Designing a minibinder against a DUF4287 domain

A tryptophan, the largest of the amino acids, sits next to a second one in a helix of our target, a DUF4287 domain-containing protein from Hyphomicrobiales. Every structure and binding effect here is a model's prediction, and experiments might show something different.

The target sequence: MASTKPTDTDAIGSGTGRSWNEWQSFLEAIGARDMPHPEIARRVEETGDANSWWAQTITVAYEQHIGRRKPGQRSDGSFEVAATRTIEGDVAEHFEKLRQQFCSVSAFDGVALAGEPRTSVTPKRSYWRCDLADGTGVAFALEQKSGAKVLVAATHRKLASDTEAARWRAFWKDYLASAFPSP

The starting binder, 68 residues long: DPFEYANAGMSVEEALDSLENQIGYFDEDFLEKLYYEAKKYLKGKSEKADDVIEMLAEYLIERGYEVQ

Structure prediction before any mutation:
Amino acid sequence: MASTKPTDTDAIGSGTGRSWNEWQSFLEAIGARDMPHPEIARRVEETGDANSWWAQTITVAYEQHIGRRKPGQRSDGSFEVAATRTIEGDVAEHFEKLRQQFCSVSAFDGVALAGEPRTSVTPKRSYWRCDLADGTGVAFALEQKSGAKVLVAATHRKLASDTEAARWRAFWKDYLASAFPSP
Amino acid sequence: DPFEYANAGMSVEEALDSLENQIGYFDEDFLEKLYYEAKKYLKGKSEKADDVIEMLAEYLIERGYEVQ
């Protein structure tokens, strides 16, 4: 599930050898505004004042600061959204029902499925994945929770804009409510 | 070691919580590296650590990575 929360810059000062303000000054001084994410992270790590984890965090915070990264936006510039719903029952039964429903689906919100859907099972989840004709991808994940609950998550990735992200978030929220009604 | 990556000024539990909140912002190649480091150093150490390792694996698989 993708996070849309802003980066917590207060923690940078306790986790690295410099404050957030000092990192901003450093990054401006080396021209980081013109660098891709991996280059910024590498330059931060090379200072010796931040490990790889903090280098990633500082890079994201900087990108948000200069307006280069919006909520839901990934390092490659694409957007991702998720919608979830908790329902009653058995994960295997719900997953088989989902698979059967999707056998007759040719499009979501007017965008055609591309290629063959794939399914897989991990120790914690069962999921269904398919690419769409617009180059985006959708995945459903069903996880058995305690108390005979099933968490259903729809994740839509490789979205081109925050406008498309808002469209698909609304679509998937409505879709889950309709397809997996609460008891 | 994922917690050499995060451990300056942060507990293991705080780092795991931070990762859950920020997983979608980080570069996917970095997350793959982090997954293998977390498996190496944290697998079996706590329920939280194991859950986060599974979350990383599922996140990466959904994005086309072949992880174990």
């Amino acid at each position: 599930m993708a996070s849309t929360k802003p980066t917590d810059t207060d923690a940078i000062g306790s986790g690295t050898g410099r404050s957030w303000n000092e990192w901003q000054s450093f990054l401006e001084a080396i021209g980081a505004r013109d660098m891709p994410h991996p280059e910024i992270a590498r330059r931060v790590e090379e200072t010796g004042d931040a490990n790889s984890w903090w280098a990633q965090t500082i890079t994201v915070a900087y990108e948000q600061h200069i307006g280069r990264r919006k909520p839901g936006q990934r390092s490659d510039g694409s957007f991702e959204v998720a919608a979830t719903r908790t329902i009653e029952g058995d994960v295997a039964e719900h997953f088989e029902k989902l698979r059967q429903q999707f056998c007759s689906v040719s499009a979501f919100d007017g965008v055609a499925l591309a290629g063959e859907p794939r399914t897989s099972v991990t120790p914690k989840r069962s999921y269904w994945r398919c690419d769409l004709a617009d180059g985006t991808g959708v995945a459903f994940a069903l996880e058995q929770k305690s108390g005979a609950k099933v968490l259903v998550a729809a994740t839509h990735r490789k979205l081109a804009s925050d406008t498309e992200a808002a469209r698909w978030r609304a679509f998937w929220k409505d879709y889950l409510a309709s397809a997996f009604p609460s008891p | 070691d994922p917690f050499e990556y995060a451990n300056a000024g942060m507990s293991v539990e705080e780092a795991l919580d931070s990762l859950e909140n920020q997983i979608g912002y980080f570069d996917e190649d970095f997350l793959e590296k982090l997954y293998y480091e977390a498996k190496k150093y944290l697998k079996g150490k706590s329920e939280k650590a194991d859950d986060v390792i599974e979350m990383l694996a599922e996140y990466l698989i959904e994005r086309g990575y072949e992880v174990q």

The starting binder has no reliably predicted position on the target. Each variant is made from the best design so far, the parent sequence, and compared with it. Substitutions are always in the binder.

Is A8F bad news for binding? No, the predicted news is neutral, and the parent sequence stays. This loop position gains an aromatic ring, but neither version settles on the target, so there are no contacts to interpret.

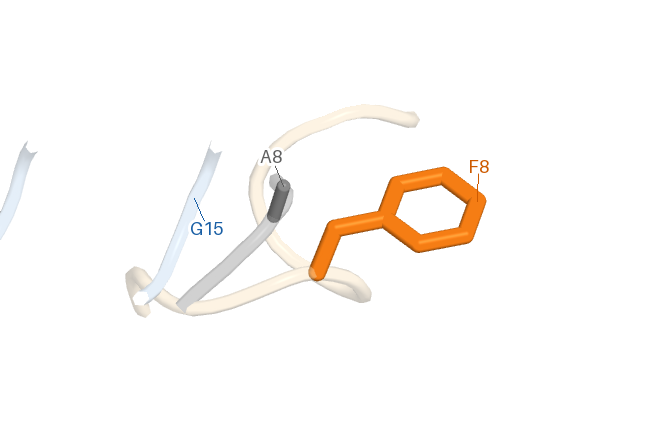
A8F near target G15, with the old binder overlaid on the new pose and, as in all close-ups, the old side chain gray, the new one orange and target residues blue. Each close-up shows one of several predicted models, with close polar atoms joined by dashes; the discussion ignores those that don't recur across predictions.

Does A8Q+E54V reduce binding? Yes, the model says it does, and both are dropped. The loop becomes more polar and the fourth helix loses a charge, but with no dependable pose on either side, we cannot say which matters.

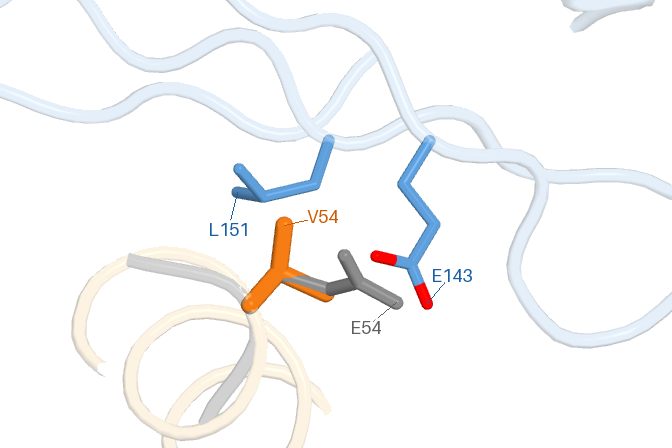
E54V with target E143 and L151, the old binder overlaid on the new pose.

How does A15F change binding? It boosts predicted binding and gives us a new parent sequence. With alanine at this spot in the second helix, the binder has no settled pose; with phenylalanine, it docks with the new ring against target W53. A broad hydrophobic side chain probably covers the tryptophan in a way a methyl group cannot.

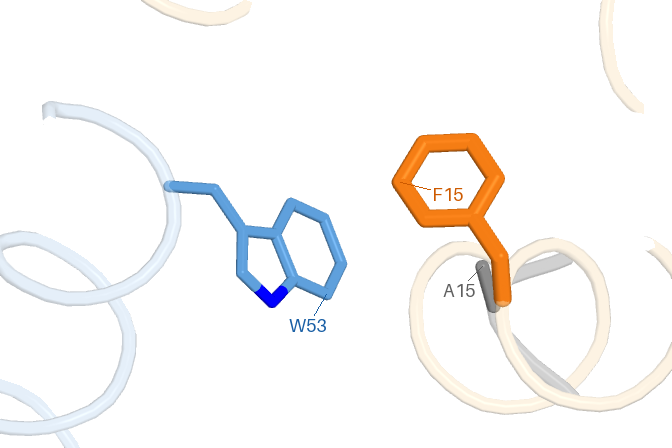
A15F with target W53, the old binder overlaid on the new pose.

Does Q22E raise binding? It doesn't; predicted binding is flat, and glutamine stays. In the second helix, a hydrogen bond to target T7 gives way to a salt bridge with target K5 and contact with W53. Binder E58 also pairs with target R129, but binder Y25 and D27 lose their contacts with target R69 and Q56. Gains and losses may cancel.

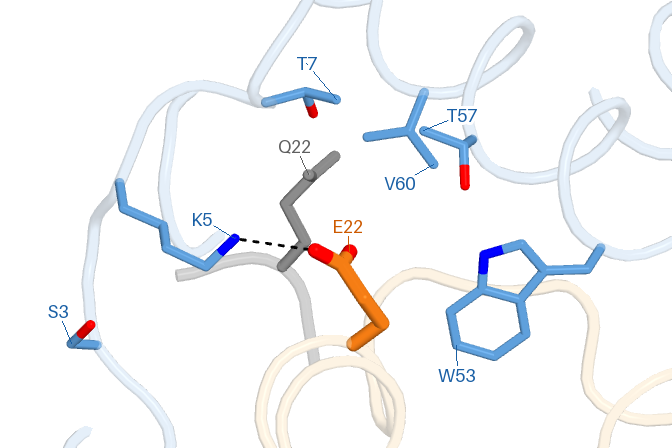
Q22E with target K5, T7, W53, T57 and V60.

Is F26L bad news? No, predicted binding is about the same, and the parent sequence stands. The loop phenylalanine lies against target W53, Q56 and V60. Leucine keeps the first two, while binder D27 loses its hydrogen bond to target Q56. A smaller hydrophobic group seems adequate here.

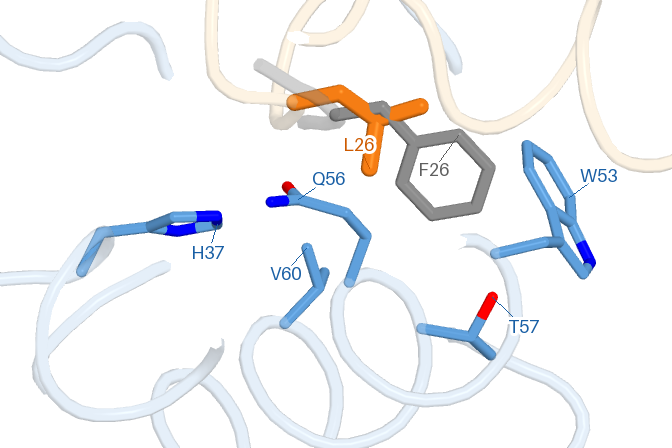
F26L with target W53, Q56, T57 and V60.

Does F30Y reduce binding? No, it increases it in the prediction and is carried forward. Either ring, projecting from the third helix, rests on target S52, W53 and Q56, but tyrosine adds a hydrogen bond to the W53 backbone. That plausibly helps in this parent sequence, even though the bond from binder D27 to target Q56 disappears.

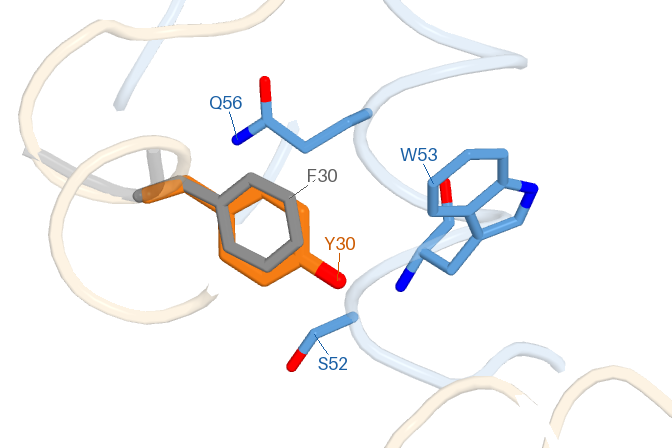
F30Y with target S52, W53 and Q56, the old binder overlaid on the new pose.

How does G24Q+Y30S change binding? It erodes predicted binding severely and is discarded. The binder no longer has a defined pose. Serine retains a hydroxyl but lacks the ring that covered target S52, W53 and Q56. Loop residue G24 only grazed target R69 and R74, yet glycine permits bends that glutamine resists, so either substitution could be responsible.

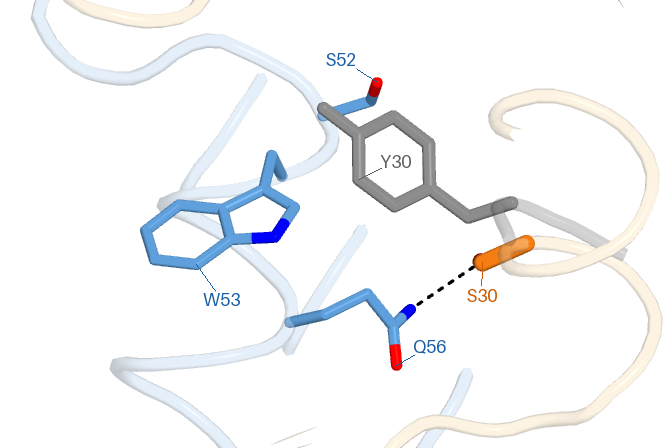
Y30S with target S52, W53 and Q56.

Does L34Y+Y59L raise binding? It doesn't; predicted binding falls sharply, and neither is kept. Binder L34, in the third helix, sat against target W53, while Y59, in the fourth, just brushed target R74. Now the docking is uncertain. Tyrosine may crowd the tryptophan, or losing the ring at 59 may disturb the binder's own packing.

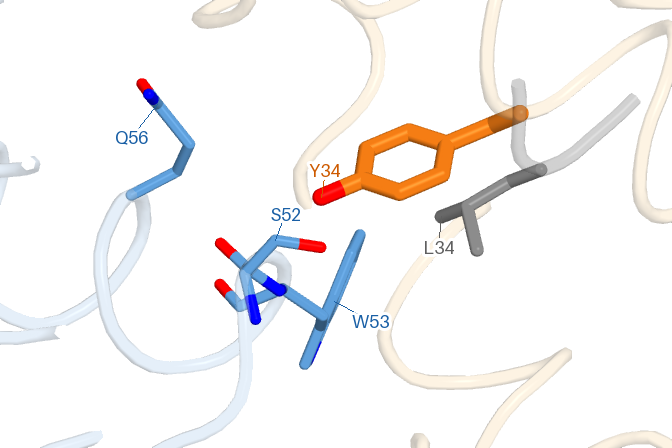
L34Y with target S52, W53 and Q56.

Is Q22Y+M55D bad news? No, good news: predicted binding rises, and both enter the parent sequence. Neither old residue had a lasting contact in this pose. Now Y22 joins the binder side chains around target W53, and D55, in the fourth helix, forms a salt bridge with target R125. Binder I23 and D51 also reach target R74 and K124. Ring against ring and acid against base both make sense, but we cannot divide the credit.

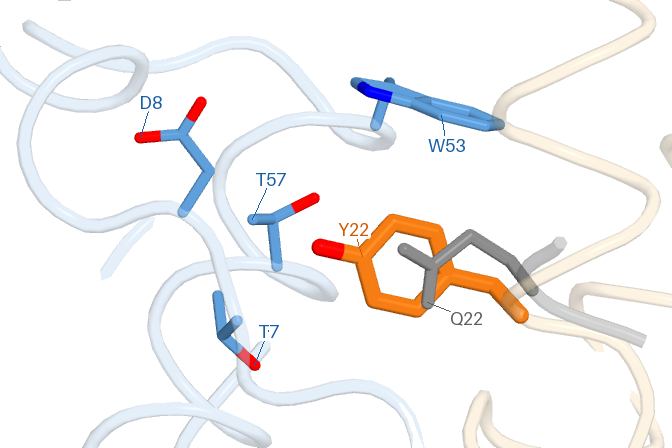
Q22Y with target T7, D8, W53 and T57.

Does N21D+Y30V reduce binding? Yes, it is predicted to, so the parent sequence stays. In the second helix, D21 turns a glancing contact with target K5 into a salt bridge. Valine, however, reaches only target Q56, giving up S52, W53 and the backbone hydrogen bond. The missing ring is the likelier cause, though it is not tested alone.

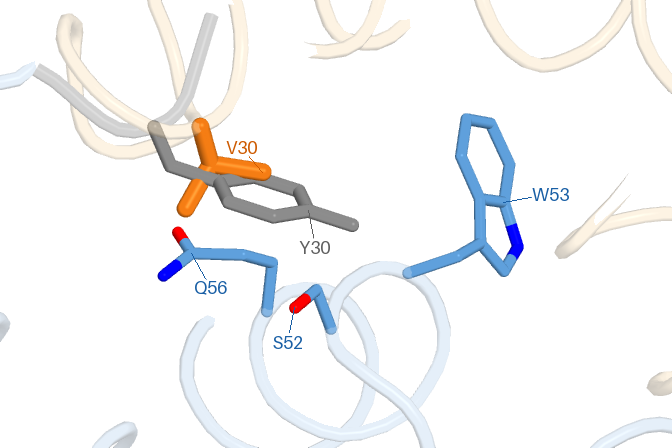
Y30V with target S52, W53 and Q56.

How does N21Y+E58K change binding? It boosts modelled binding, and both are retained. Where asparagine hardly met target K5, Y21 lies along it and hydrogen bonds to the backbone of target K5 and T7 and to Q64. In the fourth helix, K58 gives up the salt bridge with target R129, keeps contact with Y127 and adds R125. Binder E54 and I61 also gain contacts in this region of the target. Tyrosine's reach, a better-seated helix or both may explain the improvement.

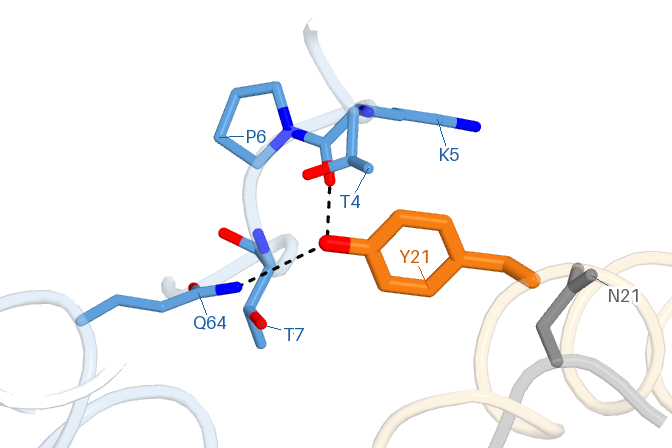
N21Y with target K5, P6, T7 and Q64.

Does L19F+Y25V+D27Y+G64D raise binding? It doesn't; the model lowers it drastically, and all four are dropped. Binder L19 touched target W53, but the bulkier F19 does not, and neighboring S18 loses that contact too. In the following loop, V25 keeps its backbone bond to target R69 but loses the hydrogen bond to T4 and the packing on V60 and R69. Binder Y27 adds contact with target H37 and P38. D64, replacing a loop glycine, pairs with target R129 but sits near the like-charged D131. Thinner coverage of the tryptophan is one suspect among several.

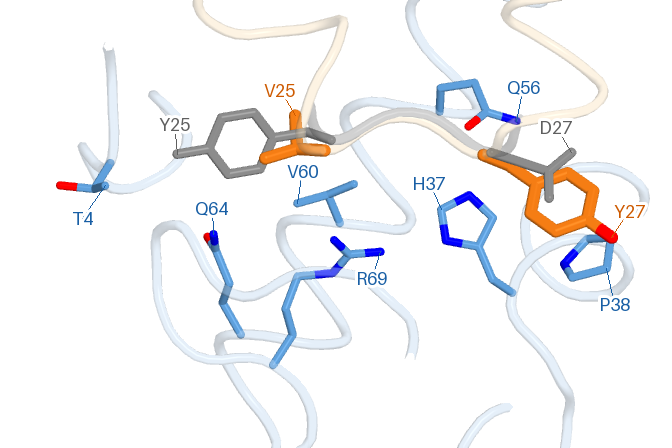
Y25V and D27Y with target T4, H37, P38, Q56, V60 and R69.

Is Y21E+E62P bad news? Yes, predicted binding suffers, and the parent sequence is unchanged. Binder E21 makes a salt bridge with target K5 but forfeits tyrosine's hydrogen bonds. P62 keeps contact with target A139 and a backbone bond to R157 but loses T155. Proline may also distort the fourth helix, where K58 and I61 lose contact with target Y127 and R129, respectively.

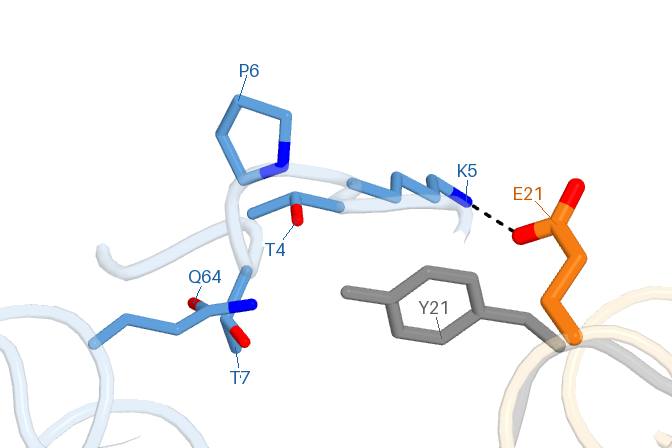
Y21E with target K5, P6, T7 and Q64.

Does Y25Q+Y30F reduce binding? No, predicted binding holds, though without a gain neither is adopted. Binder Q25 keeps target V60 and the backbone bond to R69, losing the bond to T4 and the packing on R69. F30 covers the same three target residues as tyrosine, without its hydrogen bond. That bond helped earlier, we inferred, but in this company it appears dispensable.

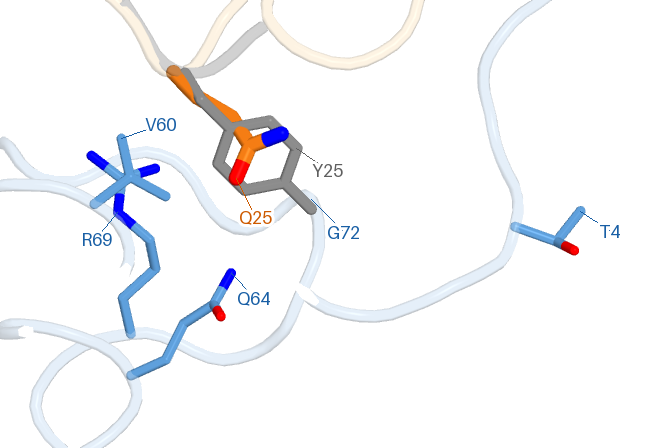
Y25Q with target T4, V60, R69 and G72.

How does P2E+E20R+Y25Q+R63A change binding? It boosts predicted binding, and all four pass into the parent sequence. Binder positions 2 and 20 make no persistent target contact before or after. Q25 again keeps target V60 and the R69 backbone bond, and now touches G72. At the end of the fourth helix, R63 paired with target E80 and leaned on R157, but stood close to the positive R74. Alanine makes little contact, and binder Y59 now rests on target R74. Relieving that repulsion may help, though no variant isolates it.

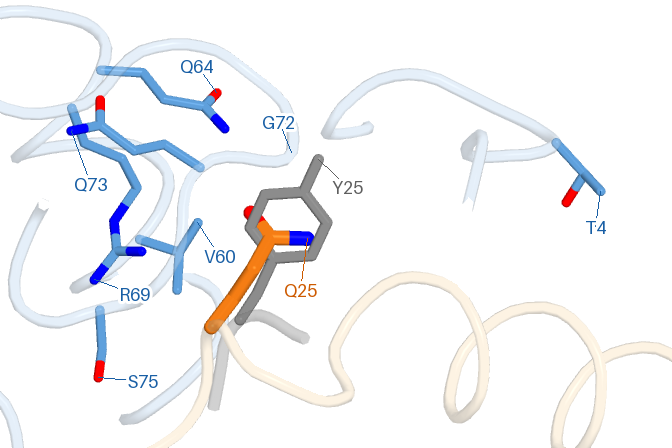
Y25Q with target T4, V60, R69, G72 and S75.

Does K58E raise binding? It doesn't; it lowers it in the model, so lysine stays. Glutamate keeps contact with target Y127 and restores the salt bridge with R129, which looks attractive. But binder Y59 loses its packing and backbone bond with target R157, and binder E62 no longer rests on target T155. The charge pair may come at the cost of the helix's wider fit.

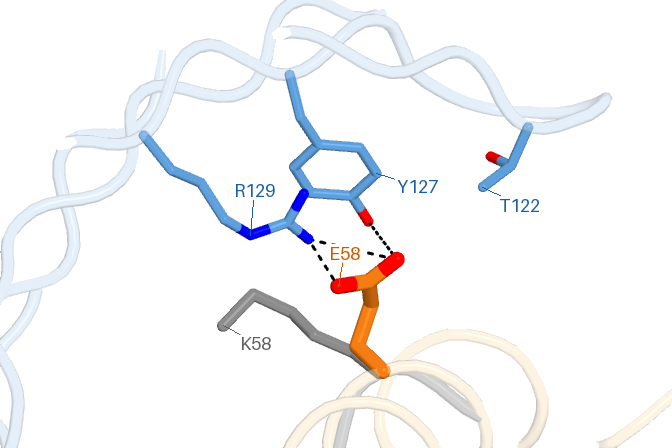
K58E with target T122, Y127 and R129, the old binder overlaid on the new pose.

Is A8N bad news? No, the prediction is neutral, and alanine remains. Binder A8 touches target W53 and W54; asparagine keeps W54 and swaps W53 for a hydrogen bond to target N51. At this loop position, that looks like an even trade.

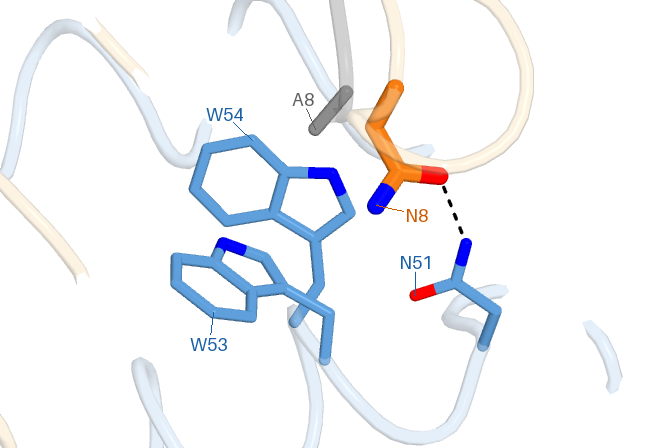
A8N with target N51, W53 and W54.

Does Y22M+Y30F+K58M+I61L reduce binding? Yes, computed binding falls, and none is kept. Binder Y22 spanned target W53, T57 and V60, whereas methionine reaches only V60. F30 again lacks the hydrogen bond, and M58 preserves contact with target Y127. In the fourth helix, L61 loses isoleucine's contacts with target S120 and Y127. Reduced packing at 22 and 61 is a reasonable explanation, but the four effects are entangled.

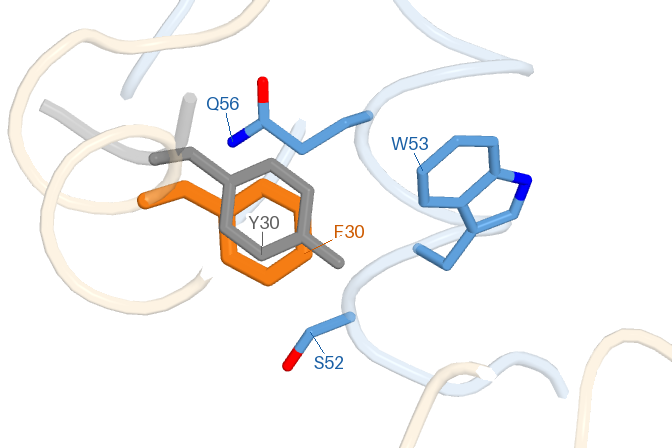
Y30F with target S52, W53 and Q56.

The best design overall is therefore the parent sequence carrying P2E+A15F+E20R+N21Y+Q22Y+Y25Q+F30Y+M55D+E58K+R63A. Its predicted binding is far better than that of the start, and its interface is modelled with confidence.

Its sequence: DEFEYANAGMSVEEFLDSLRYYIGQFDEDYLEKLYYEAKKYLKGKSEKADDVIEDLAKYLIEAGYEVQ

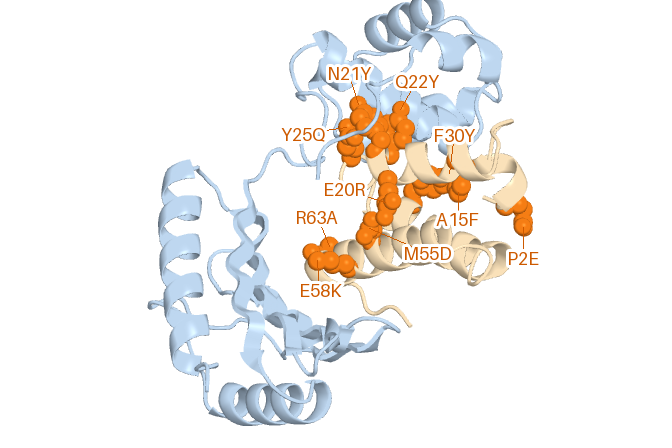
The whole final complex, with the target pale blue, the binder pale orange and side chains that differ from the start as orange spheres.

So what does this target want? The predictions favor, above all, a largely hydrophobic enclosure for target W53, built from binder A8, M10, F15, S18, L19, Y22, F26, Y30 and L34. They favor aromatic rings at 15 and 30, preferably tyrosine at 30, and probably a ring at 22. Position 26 accepts leucine, and position 8 accepts asparagine. At the rim, binder Y21 reaches target P6 and Q64, while residues 25 and 27 make backbone hydrogen bonds to target R69 and Q56.

The predictions also favor a fourth helix lying along the target's basic strands and loop. Binder acids D51, E54 and E62 pair with target K124, R125 and R157, respectively. Binder K58 and I61 rest on target Y127, and Y59 on target R74 and R157. D55 is retained, although its salt bridge does not persist in the final model.

What should we avoid? The predictions disfavor glutamate at 58 and, less certainly because other substitutions came with them, small side chains at 30, rings at 19 or 34, acids at 21, proline at 62 and replacing the glycines at 24 and 64. They favor a new salt bridge only when the packing around it survives.